The starting design is a nanobody that lies along a helical stretch of its target, an HTH arsR-type domain-containing protein from Micrococcaceae (the sequence may be just one domain of it).

Target: MSTSILMNRTRSQILRFLIRSGPSTPGVLASGLQASRATVRRHLLVLESAGYIQALADERYSAHASLVECHLIDLAAQYSVQIPPTTALPLVQD

Starting nanobody: QVQLQESGGGLVQAGGSLRLSCAASGITVRGNALAWYRQTPGKQRERIAIISTSGFLHYVDSVKGRFTISRDDAKNTMYLQMNSLIPEDTAVYYCNLARFRGGGLYLFWGRGTQVTVSS

The two are predicted to dock like this:
């Protein structure tokens, strides 16, 4: 999985929303994030193809919370040791 | 002040086993994410095993089925049981504790222990 996907603000907000609020539709996400439905759907496709979320049969998406946690930890570990100085890594807080 | 101290590394023949220990002081292992990393010279440090904050276990494919991460909350210690060792497992092994607190993510590292697997 590419960890650079987590550096995008909208994708980070989608993941935090799904972890905090549970499985949600693109419409609920768009309303909660004050973003267009088209923007949310575009980012959901990226997150799903990267394995951070899973589409449910009823149009909702759920986050793989433990997997996201594990990858955020590994991203932070690589930043502190081997990640080039020009790469800024968002650390998910709460 | 937080310290993580690894032990149990050394020289072992291929096919053999080792158990690494990582004793924590100044922080508890319970409730935090715990991981083992390894590094060979000139390469990036690789996470090989993790217990998430919820207890979810994840291993890289190269060690799955051979290595087992575990913890003993009463001893405030995490472990890596390494079985069926091969020369490619030769590396410095580091324990890691990750704490999500106050909106931050804080990483704590041991100093590392050398594991050398001879053919």
């Amino acid at each position: 999985m590419s960890t650079s996907i987590l550096m995008n603000r909208t994708r980070s907000q989608i993941l935090r929303f799904l972890i905090r609020s549970g499985p949600s539709t693109p419409g609920v996400l768009a309303s909660g994030l004050q973003a267009s439905r088209a923007t949310v759907r575009r980012h959901l496709l990226v997150l799903e193809s990267a394995g951070y979320i899973q589409a449910l049969a009823d149009e909702r998406y759920s986050a793989h919370a433990s997997l996201v946690e594990c990858h955020l930890i590994d991203l932070a570990a690589q930043y502190s040791v081997q990640i080039p100085p020009t790469t800024a890594l968002p650390l998910v807080q709460d | 002040q937080v310290q993580l101290q690894e032990s149990g590394g050394g020289l072992v023949q291929a096919g053999g086993s080792l158990r690494l220990s990582c004793a924590a002081s100044g922080i508890t292992v319970r409730g935090n994410a715990l991981a083992w990393y390894r590094q060979t010279p000139g390469k990036q440090r690789e996470r090989i095993a993790i217990i998430s904050t919820s207890g979810f276990l994840h291993y890289v494919d190269s060690v799955k089925g051979r290595f087992t991460i575990s913890r003993d909350d009463a001893k405030n210690t995490m472990y890596l049981q390494m079985n069926s060792l091969i020369p490619e497992d030769t590396a410095v092994y580091y324990c890691n504790l990750a704490r999500f607190r106050g909106g931050g993510l804080y990483l704590f590292w041991g100093r590392g222990t050398q594991v050398t697997v001879s053919s």

Residues are numbered sequentially along each chain, not by an antibody scheme. The binder's CDR2 meets target S66, E69 and C70, while CDR3 covers E69, I73, A76 and A77. The framework joins in: Y37 and W109 rest on target A77, and R47 reaches C70 and D74.

However plausible they seem, all structures and binding effects here are computed, not measured. Each mutant is built on and compared with the template, the best design so far.

## Mutant 1: T53→S

In CDR2, T53 packs against target E69 and hydrogen-bonds to it through both backbone and side chain. The T53→S variant is predicted to bring no gain and no loss, so the template stays. The pose shifts, and serine keeps both bonds but loses the packing. The hydroxyl probably matters more here than the methyl group.

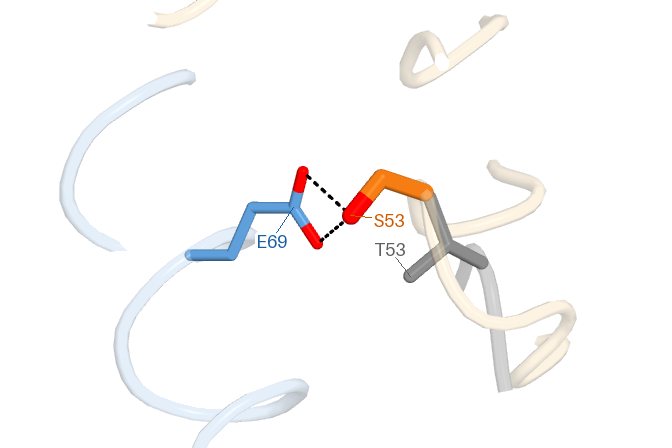
T53→S beside target E69, with the old side chain gray, the new one orange and the target's residues blue. Throughout, dashed lines are the polar contacts of just the one model drawn; a bond that most other predictions lack is treated as absent in the text.

## Mutant 2: S54→A, L105→F, L107→V

S54 in CDR2 hydrogen-bonds to target S66. In CDR3, L105 touches target I73 and A76, and L107 touches A76 and A77. Set against the target, this variant shows a loss in predicted affinity. No reliable pose emerges, so the lost hydroxyl and the two reshaped hydrophobic side chains all remain suspects.

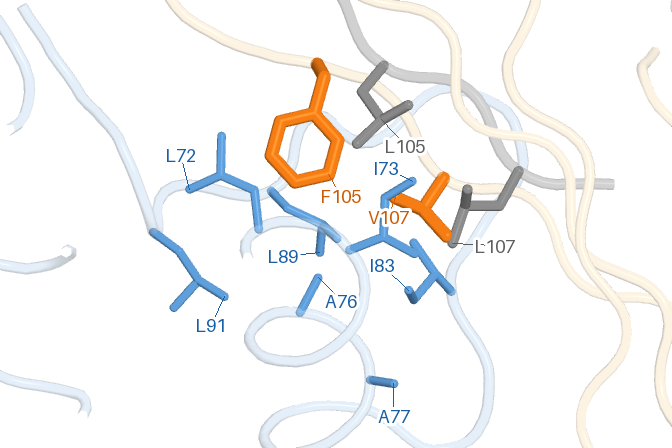
L105→F and L107→V, with target residues including I73, A76 and A77.

## Mutant 3: L107→Y

The template's L107 lies against two target alanines, A76 and A77. With L107→Y, the binder is expected to bind far less avidly. The model cannot place it with confidence. Alanines let a partner come close to the helix, and a rigid ring may not fit where leucine does.

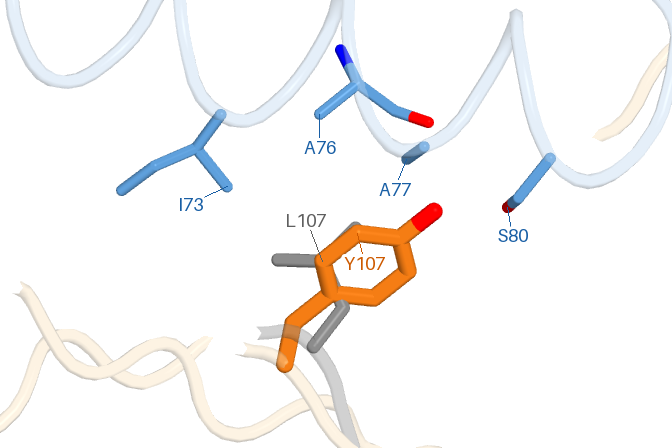
L107→Y laid onto the template's pose, near target I73, A76, A77 and S80.

## Mutant 4: L107→W

This swap puts the largest aromatic side chain at the same contact with target A76 and A77. Checked in silico, L107→W looks like a downgrade. Again the pose is uncertain. Both rings may be too bulky, though size alone cannot explain why tryptophan costs less than tyrosine.

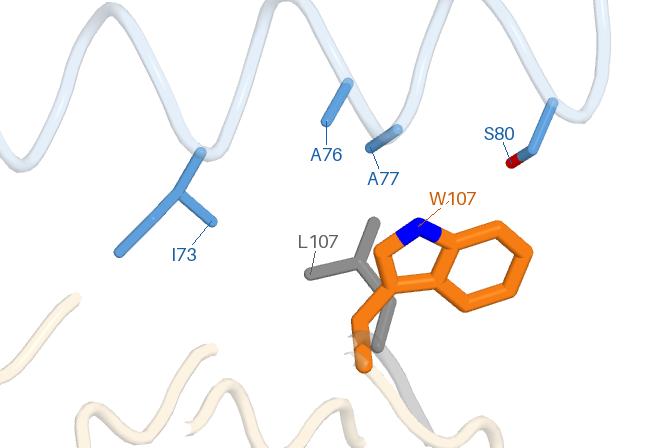
L107→W laid onto the template's pose, near target I73, A76, A77 and S80.

## Mutant 5: L107→Q

Here a polar side chain replaces the leucine on target A76 and A77. The L107→Q variant comes out even in the prediction, and leucine stays. In a shifted pose, glutamine still packs on both alanines and hydrogen-bonds to the backbone of target I73 and A77. The position seems to accept a flexible chain of roughly leucine's size, with the new bonds perhaps offsetting the cost of burying an amide.

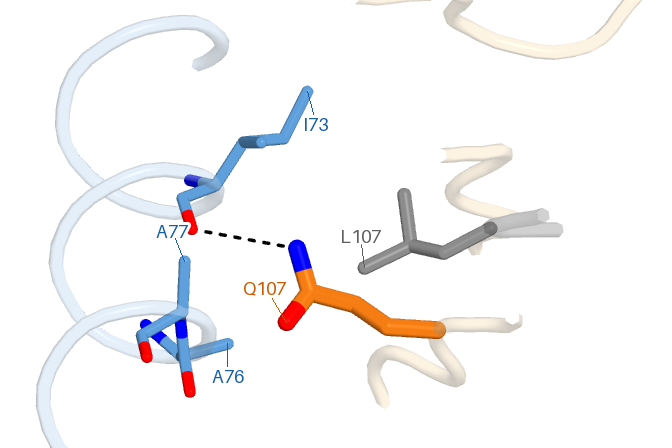
L107→Q with target I73, A76 and A77.

## Mutant 6: S52→R, F56→Y, L105→I

In CDR2, S52 grazes target S66, E69 and C70, and F56 packs on S66 and C70. L105 sits on target I73 and A76. The computed result is a large loss in affinity, with no dependable pose. Arginine could crowd the close approach at position 52, but the three swaps cannot be judged separately.

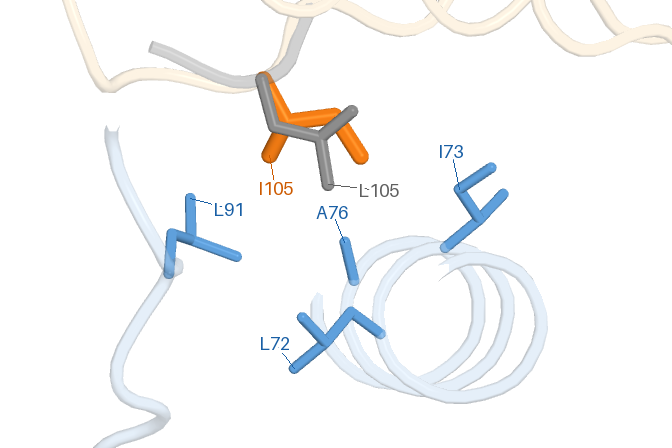
L105→I laid onto the template's pose, with target L72, I73, A76 and L91.

## Mutant 7: G103→D

G103 in CDR3 has no stable contact with the target. With G103→D, the binder is predicted to bind more avidly, and this mutant becomes the template.

The aspartate only brushes target P85, but the pose shifts. Binder L105 gains a backbone-to-backbone hydrogen bond with target I83, and F100 reaches target L72. Binder R47 gives up C70 and forms a salt bridge with target D74. The benefit is probably indirect: replacing a flexible glycine may favor a loop shape that seats its neighbors better.

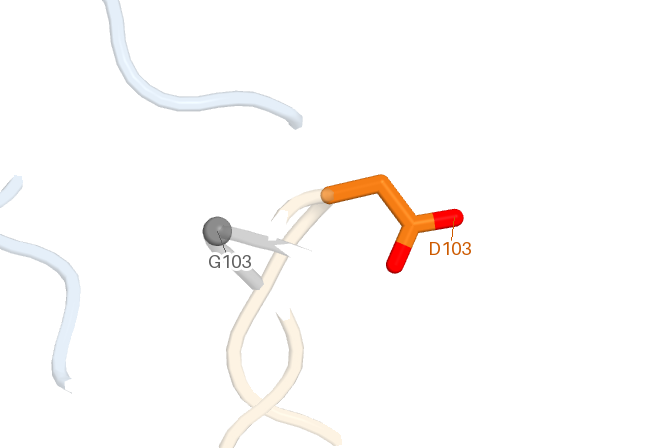
G103→D, with the old binder laid onto the new pose and no target residue close enough to draw.

## Mutant 8: D103→E

This swap lengthens the acid that brushes target P85 by one carbon. In silico, D103→E looks like a step down, so aspartate stays. The pose moves, leaving glutamate in slight contact with target R16, R20 and I83, without a salt bridge. Charge alone apparently does not account for aspartate's benefit, and the contacts do not explain the loss.

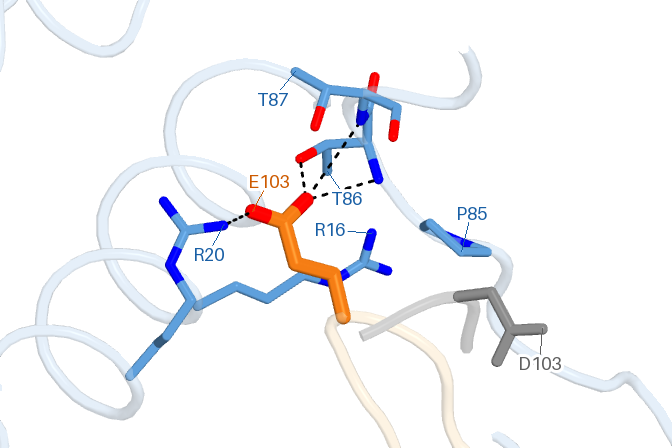
D103→E, with the old binder laid onto the new pose, near target R16, R20 and P85.

## Mutant 9: I50→M

I50 in CDR2 packs on target C70. The I50→M variant is modelled as neither better nor worse, and is not carried forward. Methionine spreads across target E69, C70 and I73, while binder F100 picks up A88. Wider contact need not help, perhaps because a flexible chain pays more to be held still.

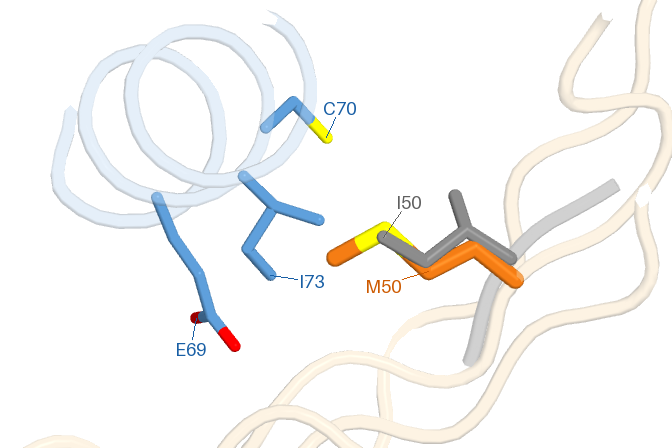
I50→M with target E69, C70 and I73.

## Mutant 10: F56→L, D103→E, Y106→N

In this template, F56 only skims target S66 and D103 skims P85, while Y106 in CDR3 packs on Q82. Against the target, the variant shows a drop in predicted affinity.

In the shifted pose, L56 still skims S66, the backbone of E103 bonds to target R16, and N106 lightly touches T87, A88 and L89. Binder L105 loses both its packing and its backbone bond with target I83. That may be the cost, though no single swap can be blamed.

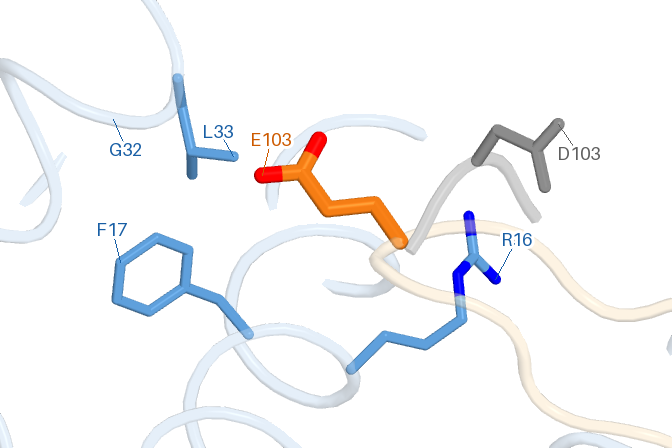
D103→E, with the old binder laid onto the new pose, near target R16, F17, G32 and L33.

## Mutant 11: F56→N, G102→R, L105→M

F56 grazes target S66, and G102 in CDR3 has no lasting contact. L105 packs on target L72, I73, A76 and I83, and bonds to the I83 backbone. With these swaps, the binder may well bind less avidly, by the model's estimate.

The pose shifts, with N56 still grazing S66 and R102 just reaching target Q93 and D94. M105 keeps only L72 and I73. Binder Y37 gains a bond to target D74, but this may not make up for letting go of I83.

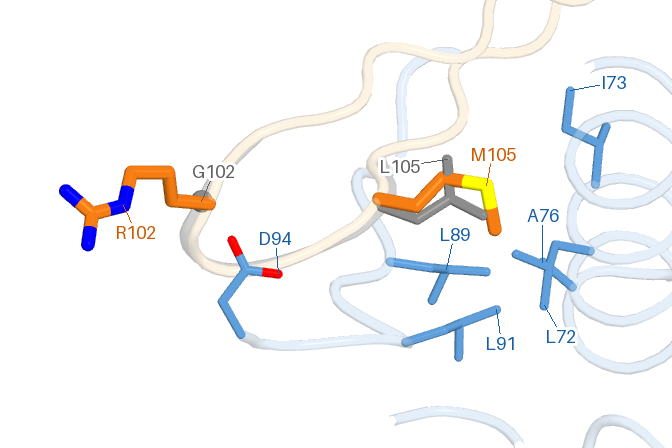
L105→M and G102→R, with the old binder laid onto the new pose, near target L72, I73, A76 and D94.

## Mutant 12: R101→S, D103→E, Y106→N

All three swaps are in CDR3, where R101 brushes target V92, D103 brushes P85, and Y106 packs on Q82. Checked in silico, the trio looks like a major upgrade, and it becomes the template.

The new residues touch little: S101 grazes target A88 and V92, E103 grazes P85, and N106 makes no steady contact. The gains lie elsewhere, as framework Q44 hydrogen-bonds to the backbone of target Q78 and F100 adds A88. Shedding two bulky side chains may let the binder settle better.

R101→S is tempting to credit, since D103→E fared worse both alone and alongside Y106→N and F56→L. But it is never tested alone, so the gain belongs to the combination.

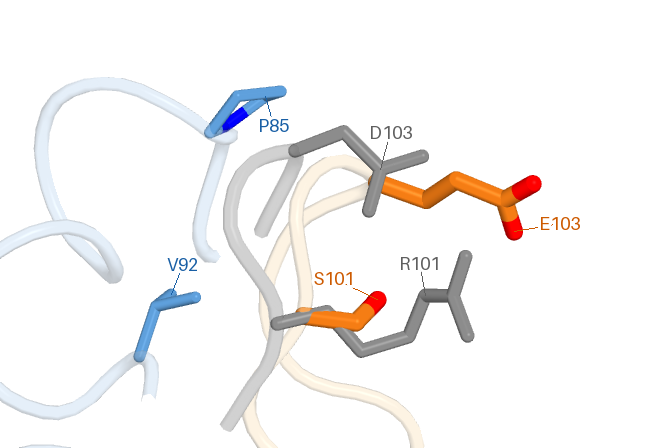
R101→S and D103→E with target P85 and V92.

## Mutant 13: F56→M

In the new template, F56 packs on target S66. The F56→M variant is one to drop, as it is predicted to bind worse. Methionine makes only glancing contact with S66, and the bond from binder Q44 to target Q78 disappears. The phenyl ring may steady the binder in a way that a flexible chain cannot.

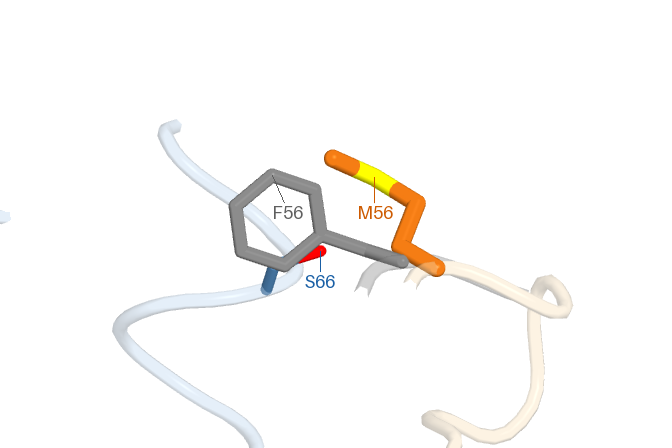
F56→M beside target S66.

## Mutant 14: A33→L, T53→S, F56→K

A33 in CDR1 lightly touches target E69 and I73, T53 bonds to and packs on E69, and F56 rests on S66. The prediction is a steep loss in affinity, and no trustworthy pose is found. T53→S was neutral on the starting design, so suspicion falls on added bulk at 33 or a charge replacing the ring at 56.

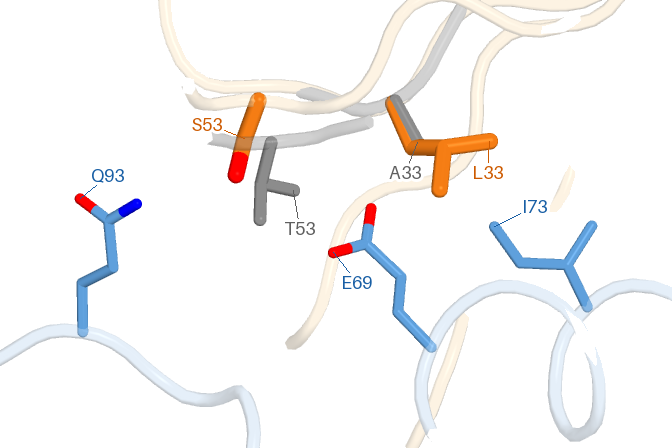
T53→S and A33→L laid onto the template's pose, with target E69, I73 and Q93.

## Mutant 15: F100→I

F100 in CDR3 now bridges target E69, L72, I73, A88, L91 and V92. With F100→I, the binder is expected to bind much less avidly. Isoleucine keeps only E69, L91 and V92. Despite some new framework contacts, binder R47 loses its salt bridge and Q44 its hydrogen bond. The smaller, branched side chain probably cannot fill this largely hydrophobic site.

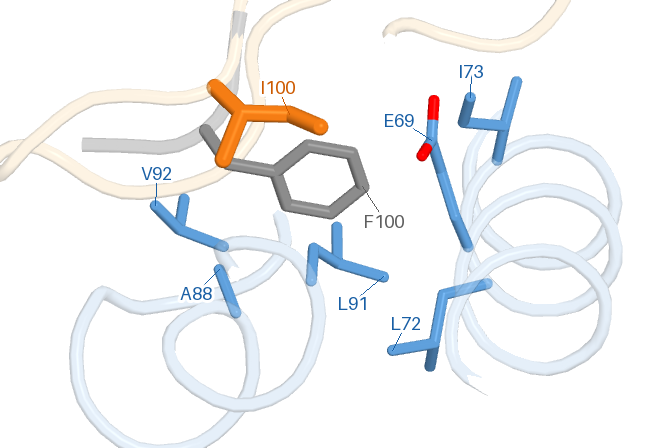
F100→I among target E69, L72, I73, A88, L91 and V92.

## Mutant 16: F100→Y

This swap adds a hydroxyl to the ring spanning that same site. In silico, F100→Y looks like a severe downgrade. Tyrosine holds only target L91 and the Q44 bond is lost, although binder E103 and N106 pick up target Q82. The site may have no room or partner for a hydroxyl. Taken with isoleucine, this suggests it needs both the ring's shape and its nonpolar character.

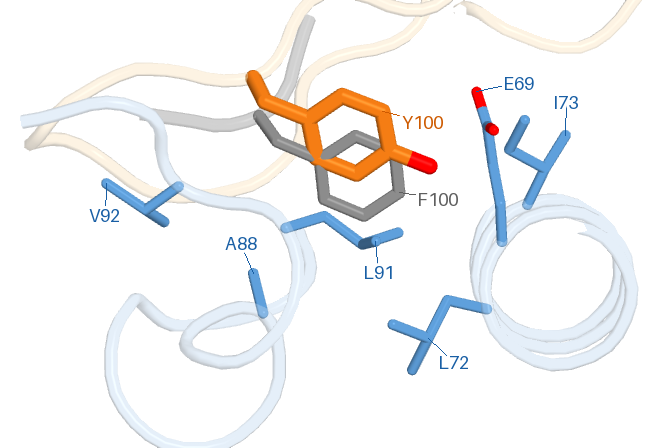
F100→Y among target E69, L72, I73, A88, L91 and V92.

## Mutant 17: A98→L, S101→G, L105→F

In CDR3, A98 packs on target I73 and S101 grazes A88 and V92. L105 packs on L72, I73 and I83, with its backbone bond to I83. This variant is predicted to bind far worse, and is set aside.

The pose shifts. L98 spreads over target E69, L72 and I73, G101 brushes R16, and F105 touches L72 and L89 but leaves I83. Binder F100 loses I73 and A88, and the Q44 bond goes too. The larger side chains may crowd F100, though no swap is isolated.

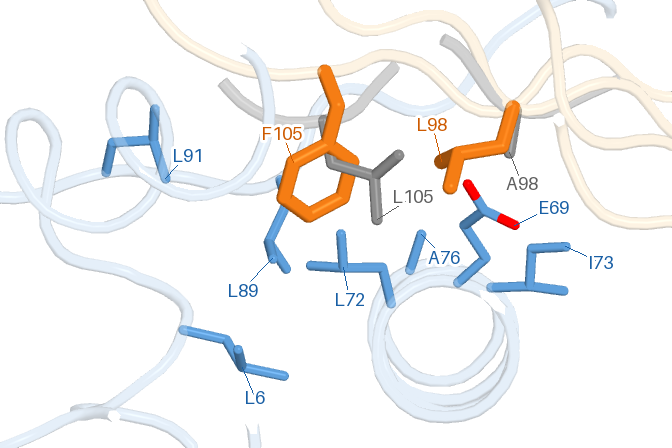
L105→F and A98→L, with the old binder laid onto the new pose, near target E69, L72, I73 and L89.

## What the target asks of a binder

The best design overall is mutant 12, which differs from the start by R101→S, G103→E and Y106→N. It is predicted to bind far better, with a confidently modelled interface.

Final nanobody: QVQLQESGGGLVQAGGSLRLSCAASGITVRGNALAWYRQTPGKQRERIAIISTSGFLHYVDSVKGRFTISRDDAKNTMYLQMNSLIPEDTAVYYCNLARFSGEGLNLFWGRGTQVTVSS

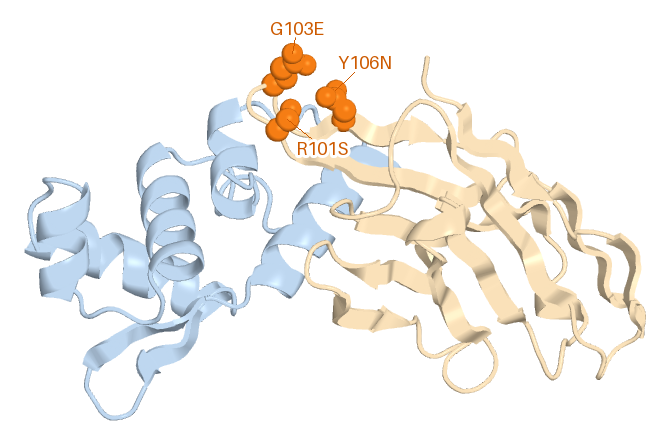
The whole final complex, with the target pale blue, the binder pale orange and the side chains that differ from the start as orange spheres.

The predictions favor phenylalanine at binder position 100, between the target's L72 and I73 on one side and A88, L91 and V92 on the other. Beside it, they support keeping a small A98 and an L105 that bonds to the backbone of target I83, although those two were only changed in combinations. Position 107 suits a medium-sized chain, leucine or glutamine, against target A76 and A77.

In CDR2, they favor phenylalanine at 56 over target S66, a hydroxyl at 53 for E69, and isoleucine or methionine at 50 on C70. The framework completes the interface, with R47 paired to target D74, Q44 bonded to Q78, and Y37 and W109 on A77.

The modelled gains come from CDR3 positions that hardly touch the target, so S101, E103 and N106 are best kept as a set. The predictions argue against aromatic rings at 107, isoleucine or tyrosine at 100, methionine at 56 and, less certainly, added bulk around target I73.